The starting design was a 124-residue nanobody (VHH) against the endoribonuclease GhoS from Salmonella enterica, and it had no reliably predicted position on that target. Every structure and binding effect described here was computed, not measured.

Target sequence: MNINTYIITFNDISNLPVKTAVLDAVLLPEGFSKIIADSYGIPRQLPLGSYAVINTMSKSGTERMIKFVCSKNLSIEPEFKTTLRDDYIF

Starting design: QVQLQESGGGLVQAGGSLRLSCAASGRTSSIDAMGWFRQAPGKEREFVAAIYWSSGSTYDADSVKGRFAISRDNAKNTVYLQMNSLKPEDTAVYYCAAALLFSPDDPDDSFQYWGQGTQVTVSS

Here is the predicted structure of the unmutated complex.
Amino acid sequence: MNINTYIITFNDISNLPVKTAVLDAVLLPEGFSKIIADSYGIPRQLPLGSYAVINTMSKSGTERMIKFVCSKNLSIEPEFKTTLRDDYIF
Amino acid sequence: QVQLQESGGGLVQAGGSLRLSCAASGRTSSIDAMGWFRQAPGKEREFVAAIYWSSGSTYDADSVKGRFAISRDNAKNTVYLQMNSLKPEDTAVYYCAAALLFSPDDPDDSFQYWGQGTQVTVSS
Repeated sequence: MNINTYIITFNDISNLPVKTAVLDAVLLPEGFSKIIADSYGIPRQLPLGSYAVINTMSKSGTERMIKFVCSKNLSIEPEFKTTLRDDYIF
Repeated sequence: QVQLQESGGGLVQAGGSLRLSCAASGRTSSIDAMGWFRQAPGKEREFVAAIYWSSGSTYDADSVKGRFAISRDNAKNTVYLQMNSLKPEDTAVYYCAAALLFSPDDPDDSFQYWGQGTQVTVSS
């Protein structure tokens, strides 16, 4: 069982700051974070609209969970990109 | 965050019964389903059973169908695994897990939260 760190980046979030506060209220309680250590162990603040999550699910499983959480709680179908932390450019 | 604590494991003779419990704590209102997995020495972790939290609908792996029954007590935030007609091949560490979205077609890729496991040993 592999533990993965994913960085989730929501599209066009910078143009709608109110949506960021709404995303925070839904995602942070489910273990998402706006700060994550990079591959060197240095804490990094993620850009607005980006979140980190650590889990054992695949990329596709993680994306299904995020889509469901957003649909159930916010009635939206957001566009986002999912990147493994080790592939993410800080 | 959700924390899961298993209990009820132990040593039992073949043909016997055992009941596992898993208590969930923390932010439990977001849980869609809870379930059990098991891992025998040298084998991959395998799905055993799951139950949807609100509806109570259950899903069982073919290997345990008819012998194991998953159930829940919503007031206690607890799921149970009743294991009957136990066989030596049921010997494994049993893990409790919780899903924010359970996909019955892909149970191995549905669970975000995991307990530490409880050992079940079935002697011949």

Residues are numbered sequentially along each chain, without an antibody numbering scheme. In each round, a script made one mutation in the best design so far, the incumbent, and the result was compared with that design.

Round 1 tested D109F in the binder's CDR3, and the variant showed a predicted loss in affinity. A small acidic side chain became a large aromatic one. Neither version settled convincingly on the target, so the loss could not be traced to any contact.

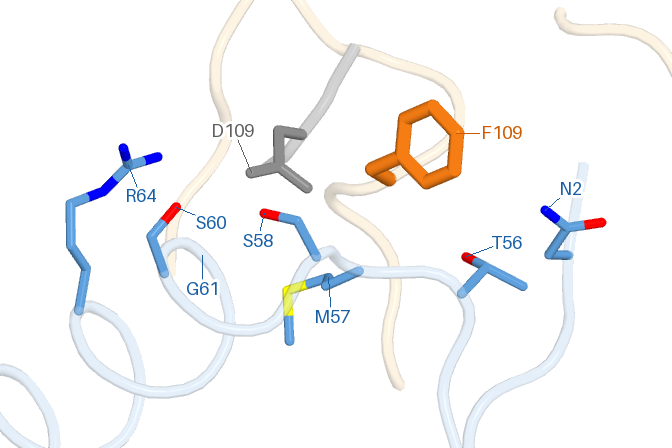
The D109F site with target residues including M57, S58 and R64, showing the old side chain in gray, the new one in orange and the target's residues in blue. These views use one predicted model apiece and draw its polar contacts as dashes; the description keeps to bonds found in a majority of the models.

Round 2 made D109H, which weakened the predicted affinity for the target. Histidine kept some hydrogen-bonding ability, but it too replaced the carboxylate with a ring. The placement remained uncertain, and the starting design stayed the incumbent.

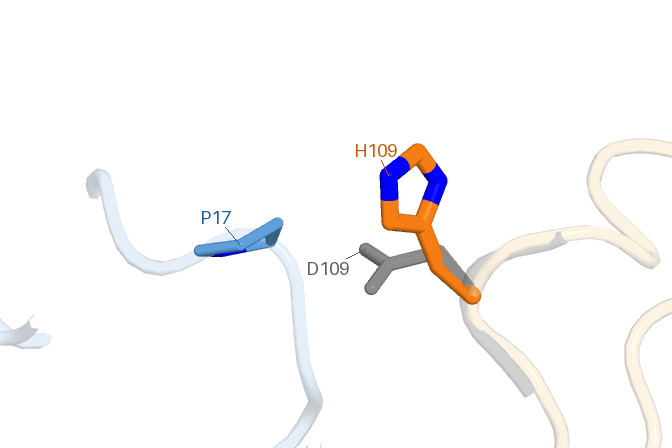
D109H with target P17, the old binder overlaid on the new pose.

In round 3, S30R in CDR1 likely made the nanobody a looser binder than the incumbent. It exchanged a short hydroxyl side chain for a long, positively charged one. With no dependable pose before or after, there were no contacts to explain the result.

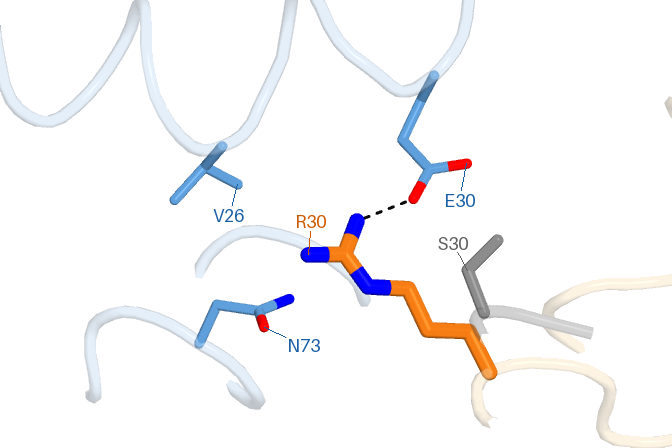
S30R with target V26, E30 and N73.

In round 4, Y113N in CDR3 rendered the binder less potent at binding the target in the prediction. Asparagine kept a polar tip but gave up the broad surface of the ring. Whether that surface mattered was unclear, since the complex was still poorly defined.

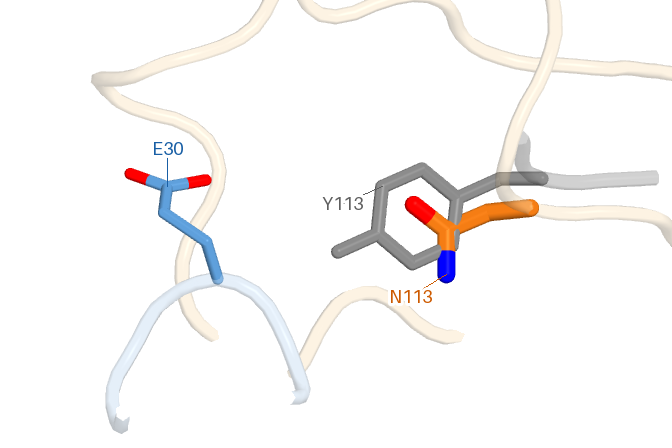
Y113N with target E30.

Carrying S30K in CDR1, the modelled complex of round 5 appeared less stable than the incumbent's. As with arginine, a long basic side chain here failed to give the binder a definite place on the target. The starting design was kept.

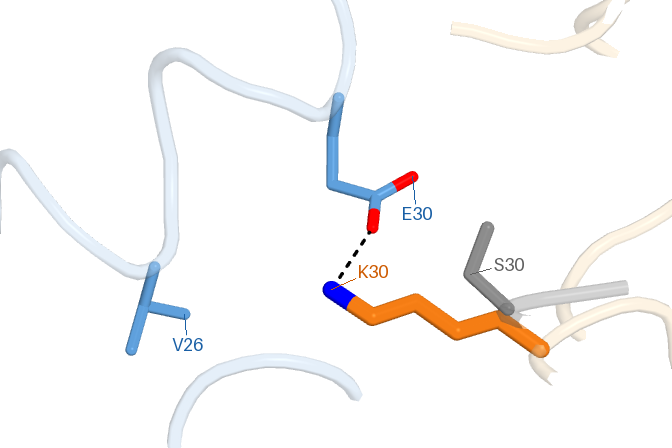
S30K with target V26 and E30.

Introduced into CDR3 in round 6, L101G gave a greatly improved predicted affinity. The binder now took up a well-defined pose, although G101 itself only grazed target R64 and F68, which lie in a helix. CDR1 lay against target E30 and K72, while CDR3 reached from E30 across M65 to M57 and S58.

Glycine has no side chain to contribute, so the benefit was probably indirect. Removing the leucine may have cleared an obstruction against the helix, or allowed the loop a backbone shape that seated its other residues. The L101G design became the incumbent.

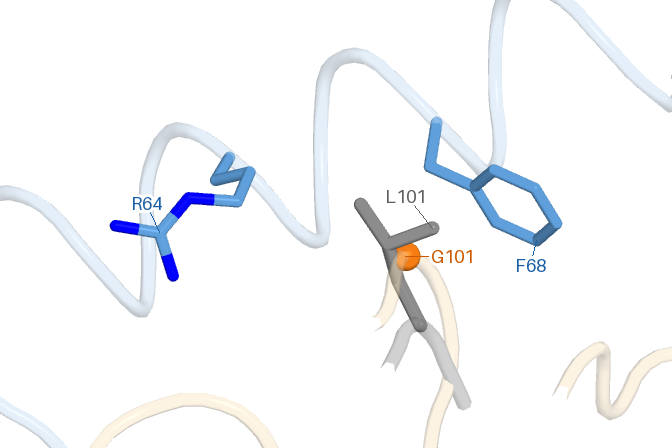
L101G with target R64 and F68.

Round 7 tested S29K in CDR1, and the variant showed essentially no change in predicted affinity. Both serine and lysine hydrogen-bonded to target K72 through their own backbone. That bond needs no particular side chain, and lysine added no contact, which probably explained the tie. The incumbent was retained.

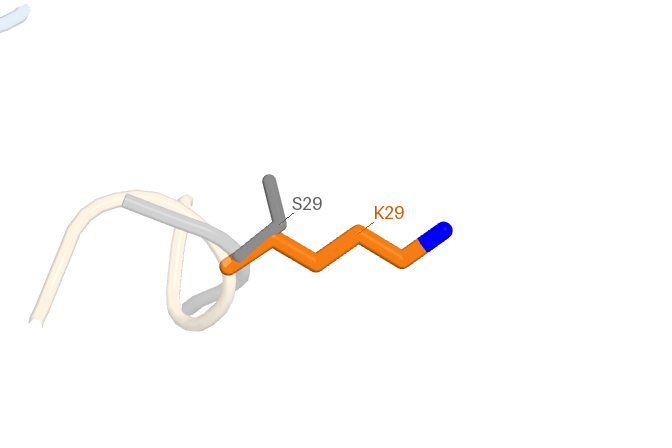
The S29K site, with no target residue close enough to be drawn.

Round 8 made D109G in CDR3, which left the predicted affinity about as it was. D109 had packed against target M57 and S58, hydrogen-bonded to the S58 side chain and the backbones of S58 and G61, and used its own backbone to bond to R64. Glycine made only a backbone-to-backbone hydrogen bond with S58.

Its neighbors appeared to compensate: binder D106 gained hydrogen bonds to target S58 and S60, and the G101 backbone bonded to target R64. Farther off, binder Q1 lost its backbone bond with target P29, and binder S30 its bond to target E30. The aspartate seemed dispensable despite its many contacts, but removing it brought no advantage and D109 stayed.

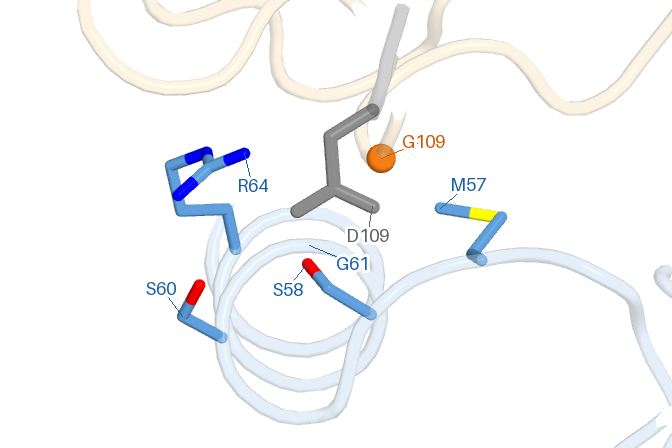
D109G with target M57, S58, S60, G61 and R64.

In round 9, L100V in CDR3 likely made the nanobody neither a tighter nor a looser binder. Leucine had rested against target E30 and the hydrophobic helix residues M65, F68 and V69, whereas the shorter valine reached only M65 and F68. Binder S30 began to pack against target E30, and binder Q1 lost its backbone bond with target P29. Covering part of the nonpolar patch was apparently enough, though with nothing gained L100 was kept.

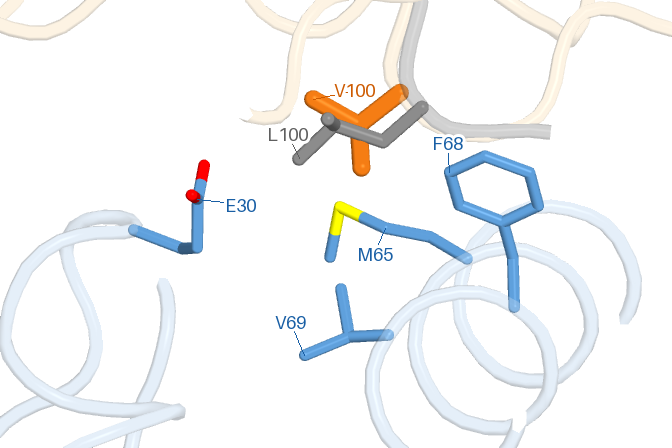
L100V with target E30, M65, F68 and V69.

In round 10, Y113F in CDR3 rendered the binder more potent at binding the target in the prediction. Tyrosine had hydrogen-bonded to target E30, while phenylalanine, lacking the hydroxyl, packed against that residue instead. Next door, binder Q112 gained a hydrogen bond to target N55.

An exposed hydrogen bond competes with water and can be worth little. Giving this one up may have let the ring settle against the glutamate and brought Q112 into better position. Y113F joined L101G in the new incumbent.

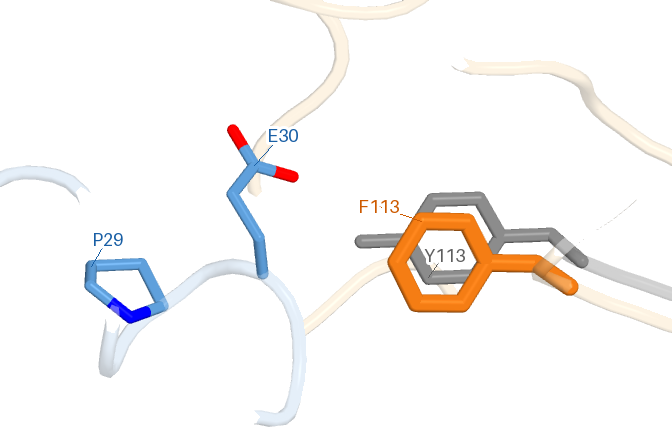
Y113F with target P29 and E30.

Carrying Q112M in CDR3, the modelled complex of round 11 appeared about as stable as the incumbent's. Glutamine had hydrogen-bonded to target N55 and packed against M65. Methionine gave up the bond, kept M65 and added packing against target M57. For two unbranched side chains of similar reach, this looked like an even trade of polar for nonpolar contact, and Q112 remained.

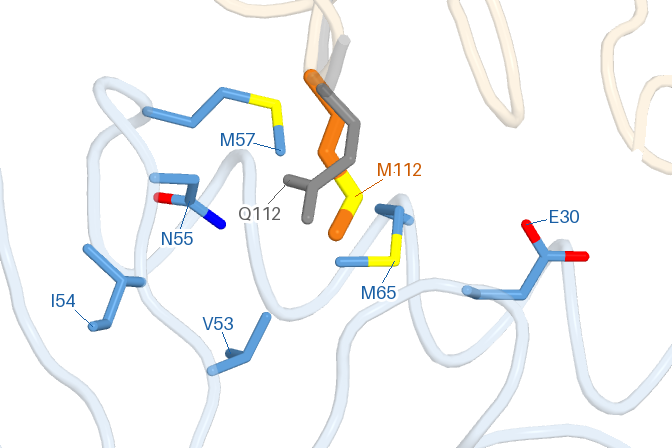
Q112M with target residues including N55, M57 and M65.

Introduced into CDR3 in round 12, F113D compromised the predicted affinity. The ring's packing against target E30 disappeared, and aspartate found no lasting contact. Binder Q112 picked up target M57 but lost its bond to N55, while binder L100 came away from target V69 and binder D109 from target M57.

An acid beside E30 may have been repelled. Since neutral asparagine had also fared worse here in the starting design, loss of the ring was the more general explanation. F113 was kept.

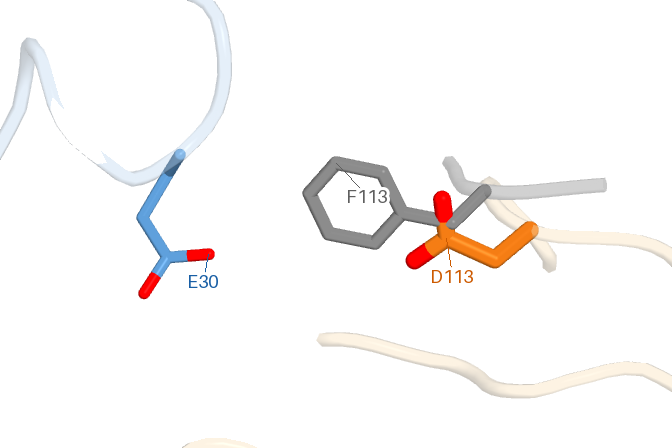
F113D with target E30.

Round 13 tested Q112I in CDR3, and the variant showed a predicted loss in affinity. Isoleucine still packed against target M65, but it lost the N55 hydrogen bond without reaching M57 as methionine had. A salt bridge between binder D109 and target R64 was also lost. Hydrophobicity alone was evidently not enough, and the shorter, beta-branched side chain probably fitted less well. The mutation was discarded.

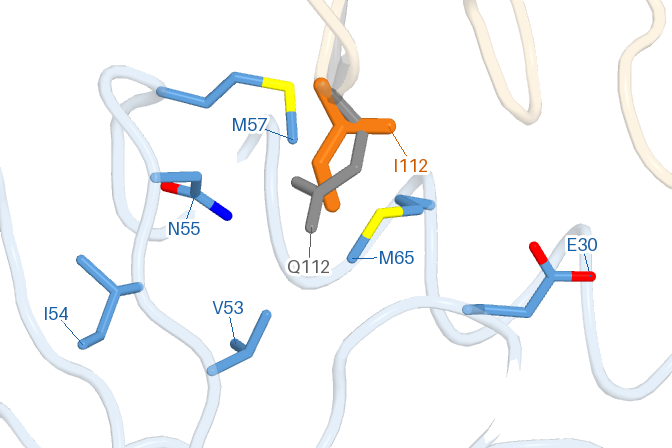
Q112I with target residues including N55, M57 and M65.

Round 14 made S29E in CDR1, which weakened the predicted affinity for the target. The backbone hydrogen bond to target K72 survived, but binder F113 no longer packed against target E30. Lysine had been tolerated here, so charge was a likelier cause than length, perhaps through repulsion from E30. The contacts at position 29 did not show this directly. Serine stayed.

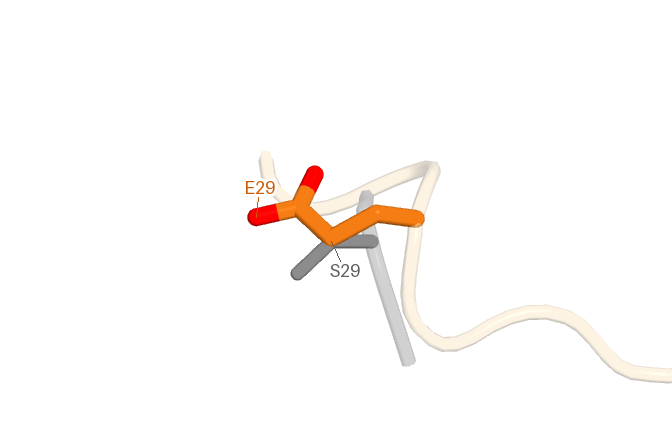
The S29E site, where no target residue is near enough to appear.

In round 15, S30H in CDR1 likely made the nanobody a looser binder than the incumbent. Serine had hydrogen-bonded to target E30. Histidine did the same and also bonded to and packed against target N73, so the contacts did not account for the loss. Together with the arginine and lysine variants, it suggested that the position preferred a small residue, and S30 was retained.

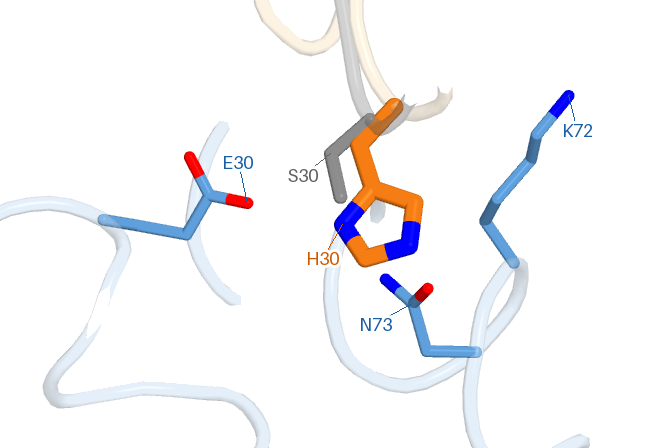
S30H with target E30, K72 and N73.

In round 16, R27L in CDR1 rendered the binder more potent at binding the target in the prediction. Arginine had formed a salt bridge with target E30, packed against P29 and hydrogen-bonded to the backbone of V26. Leucine made no persistent contact at all. However, the neighboring binder residue T28 now hydrogen-bonded to and packed against target E30, while binder L100 lost its contact with target F68.

The gain plausibly came from this change of partner. A short threonine may hold E30 at less cost than a long, flexible arginine that must be immobilized and partly stripped of water. R27L was carried forward with L101G and Y113F.

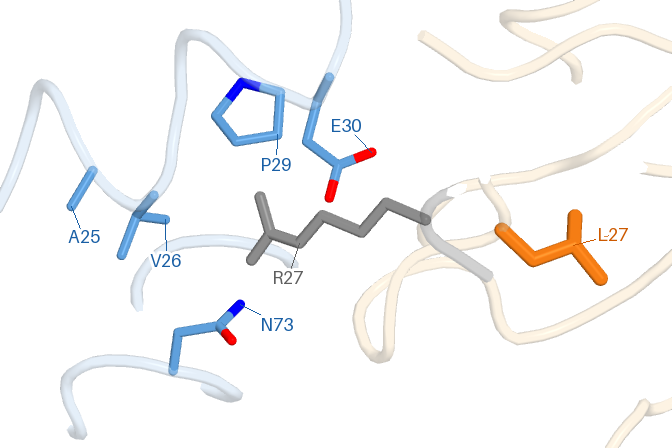
R27L with target A25, V26, P29, E30 and N73.

Carrying D109Y in CDR3, the modelled complex of round 17 appeared far less stable than the incumbent's. D109 had nestled against target M57, S58, G61 and R64, but with tyrosine the binder no longer had a credible pose. Phenylalanine and histidine had also done worse than aspartate, whereas glycine had been tolerated. The likely reading was that CDR3 came too close to the target here to accommodate a ring, and D109 was kept.

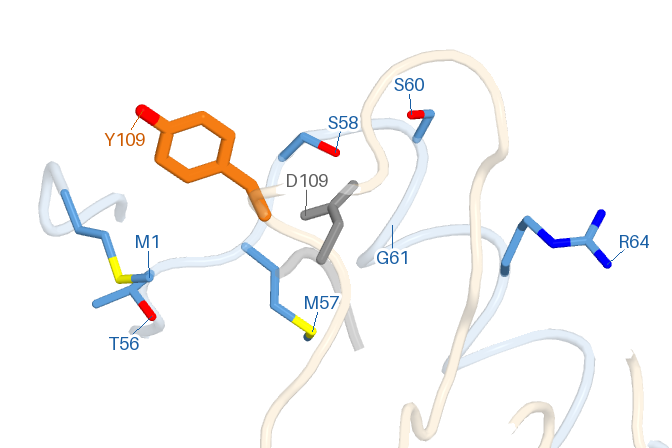
D109Y with target residues including M57, S58, G61 and R64.

Introduced into CDR1 in round 18, T28L severely compromised the predicted affinity. Threonine's hydrogen bond and packing with target E30 both vanished, and leucine formed no stable contact in their place. Binder L27 came to rest against target P29, which did not make up the difference. Leucine cannot offer a side-chain hydrogen bond to a carboxylate, and the result supported the idea that T28 had become an anchor. The incumbent stood.

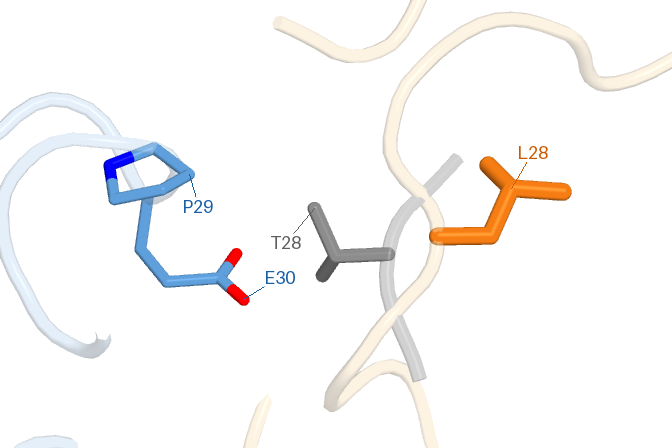
T28L with target P29 and E30.

Round 19 tested S110Q in CDR3, and the variant showed a predicted loss in affinity. Both serine and glutamine only brushed target M57, but the backbone of binder D109 lost its hydrogen bond to target R64. The larger side chain may have shifted the loop without adding anything of its own, and it was not kept.

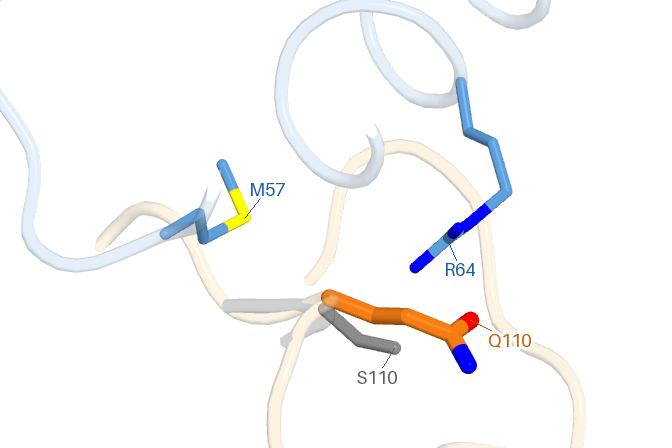
S110Q with target M57 and R64.

The best design overall was the round 16 incumbent, carrying R27L, L101G and Y113F. It had a confidently modelled interface and was predicted to bind far better than the starting design.

Final design: QVQLQESGGGLVQAGGSLRLSCAASGLTSSIDAMGWFRQAPGKEREFVAAIYWSSGSTYDADSVKGRFAISRDNAKNTVYLQMNSLKPEDTAVYYCAAALGFSPDDPDDSFQFWGQGTQVTVSS

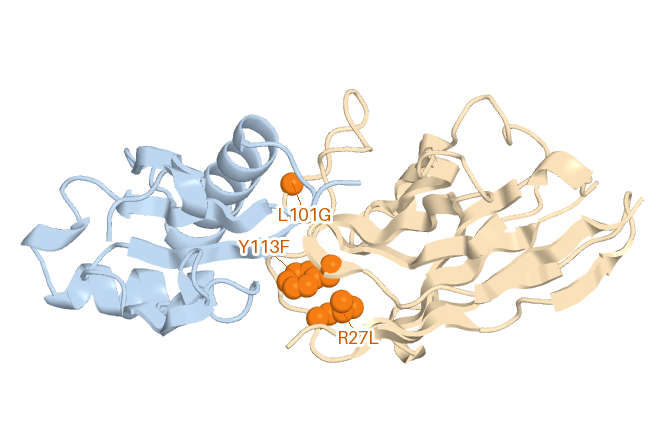
The whole final complex, with the target in pale blue, the binder in pale orange and the side chains that differ from the start as orange spheres.

The predictions favored a binder that surrounded target E30 with uncharged partners. Binder T28 and S30 offered it small hydroxyl side chains, with S30 also bonding to target N73, while F113 laid a nonpolar ring against it. Binder L100 supplied an aliphatic side chain for target E30, M65 and V69, though valine served about as well. Position 112 suited a long, unbranched residue, either glutamine, which bonded to target N55 and the E30 backbone and packed against M65, or methionine. Binder D32 against target F68 and framework R45 against target M1 completed the interface, but neither was varied.

The models also favored leaving CDR3 room to approach the target. Glycine in place of leucine at binder position 101 gave the largest predicted gain, and position 109 suited a small residue, aspartate or glycine, against target S58. At binder position 27, leucine was preferred to arginine despite the lost salt bridge.

In the binder, the predictions argued most strongly against a ring at 109 and against replacing the T28 hydroxyl with a nonpolar side chain. They also disfavored larger residues at 30 and 110, an acid at 29, beta-branched isoleucine at 112, and small polar or acidic residues at 113.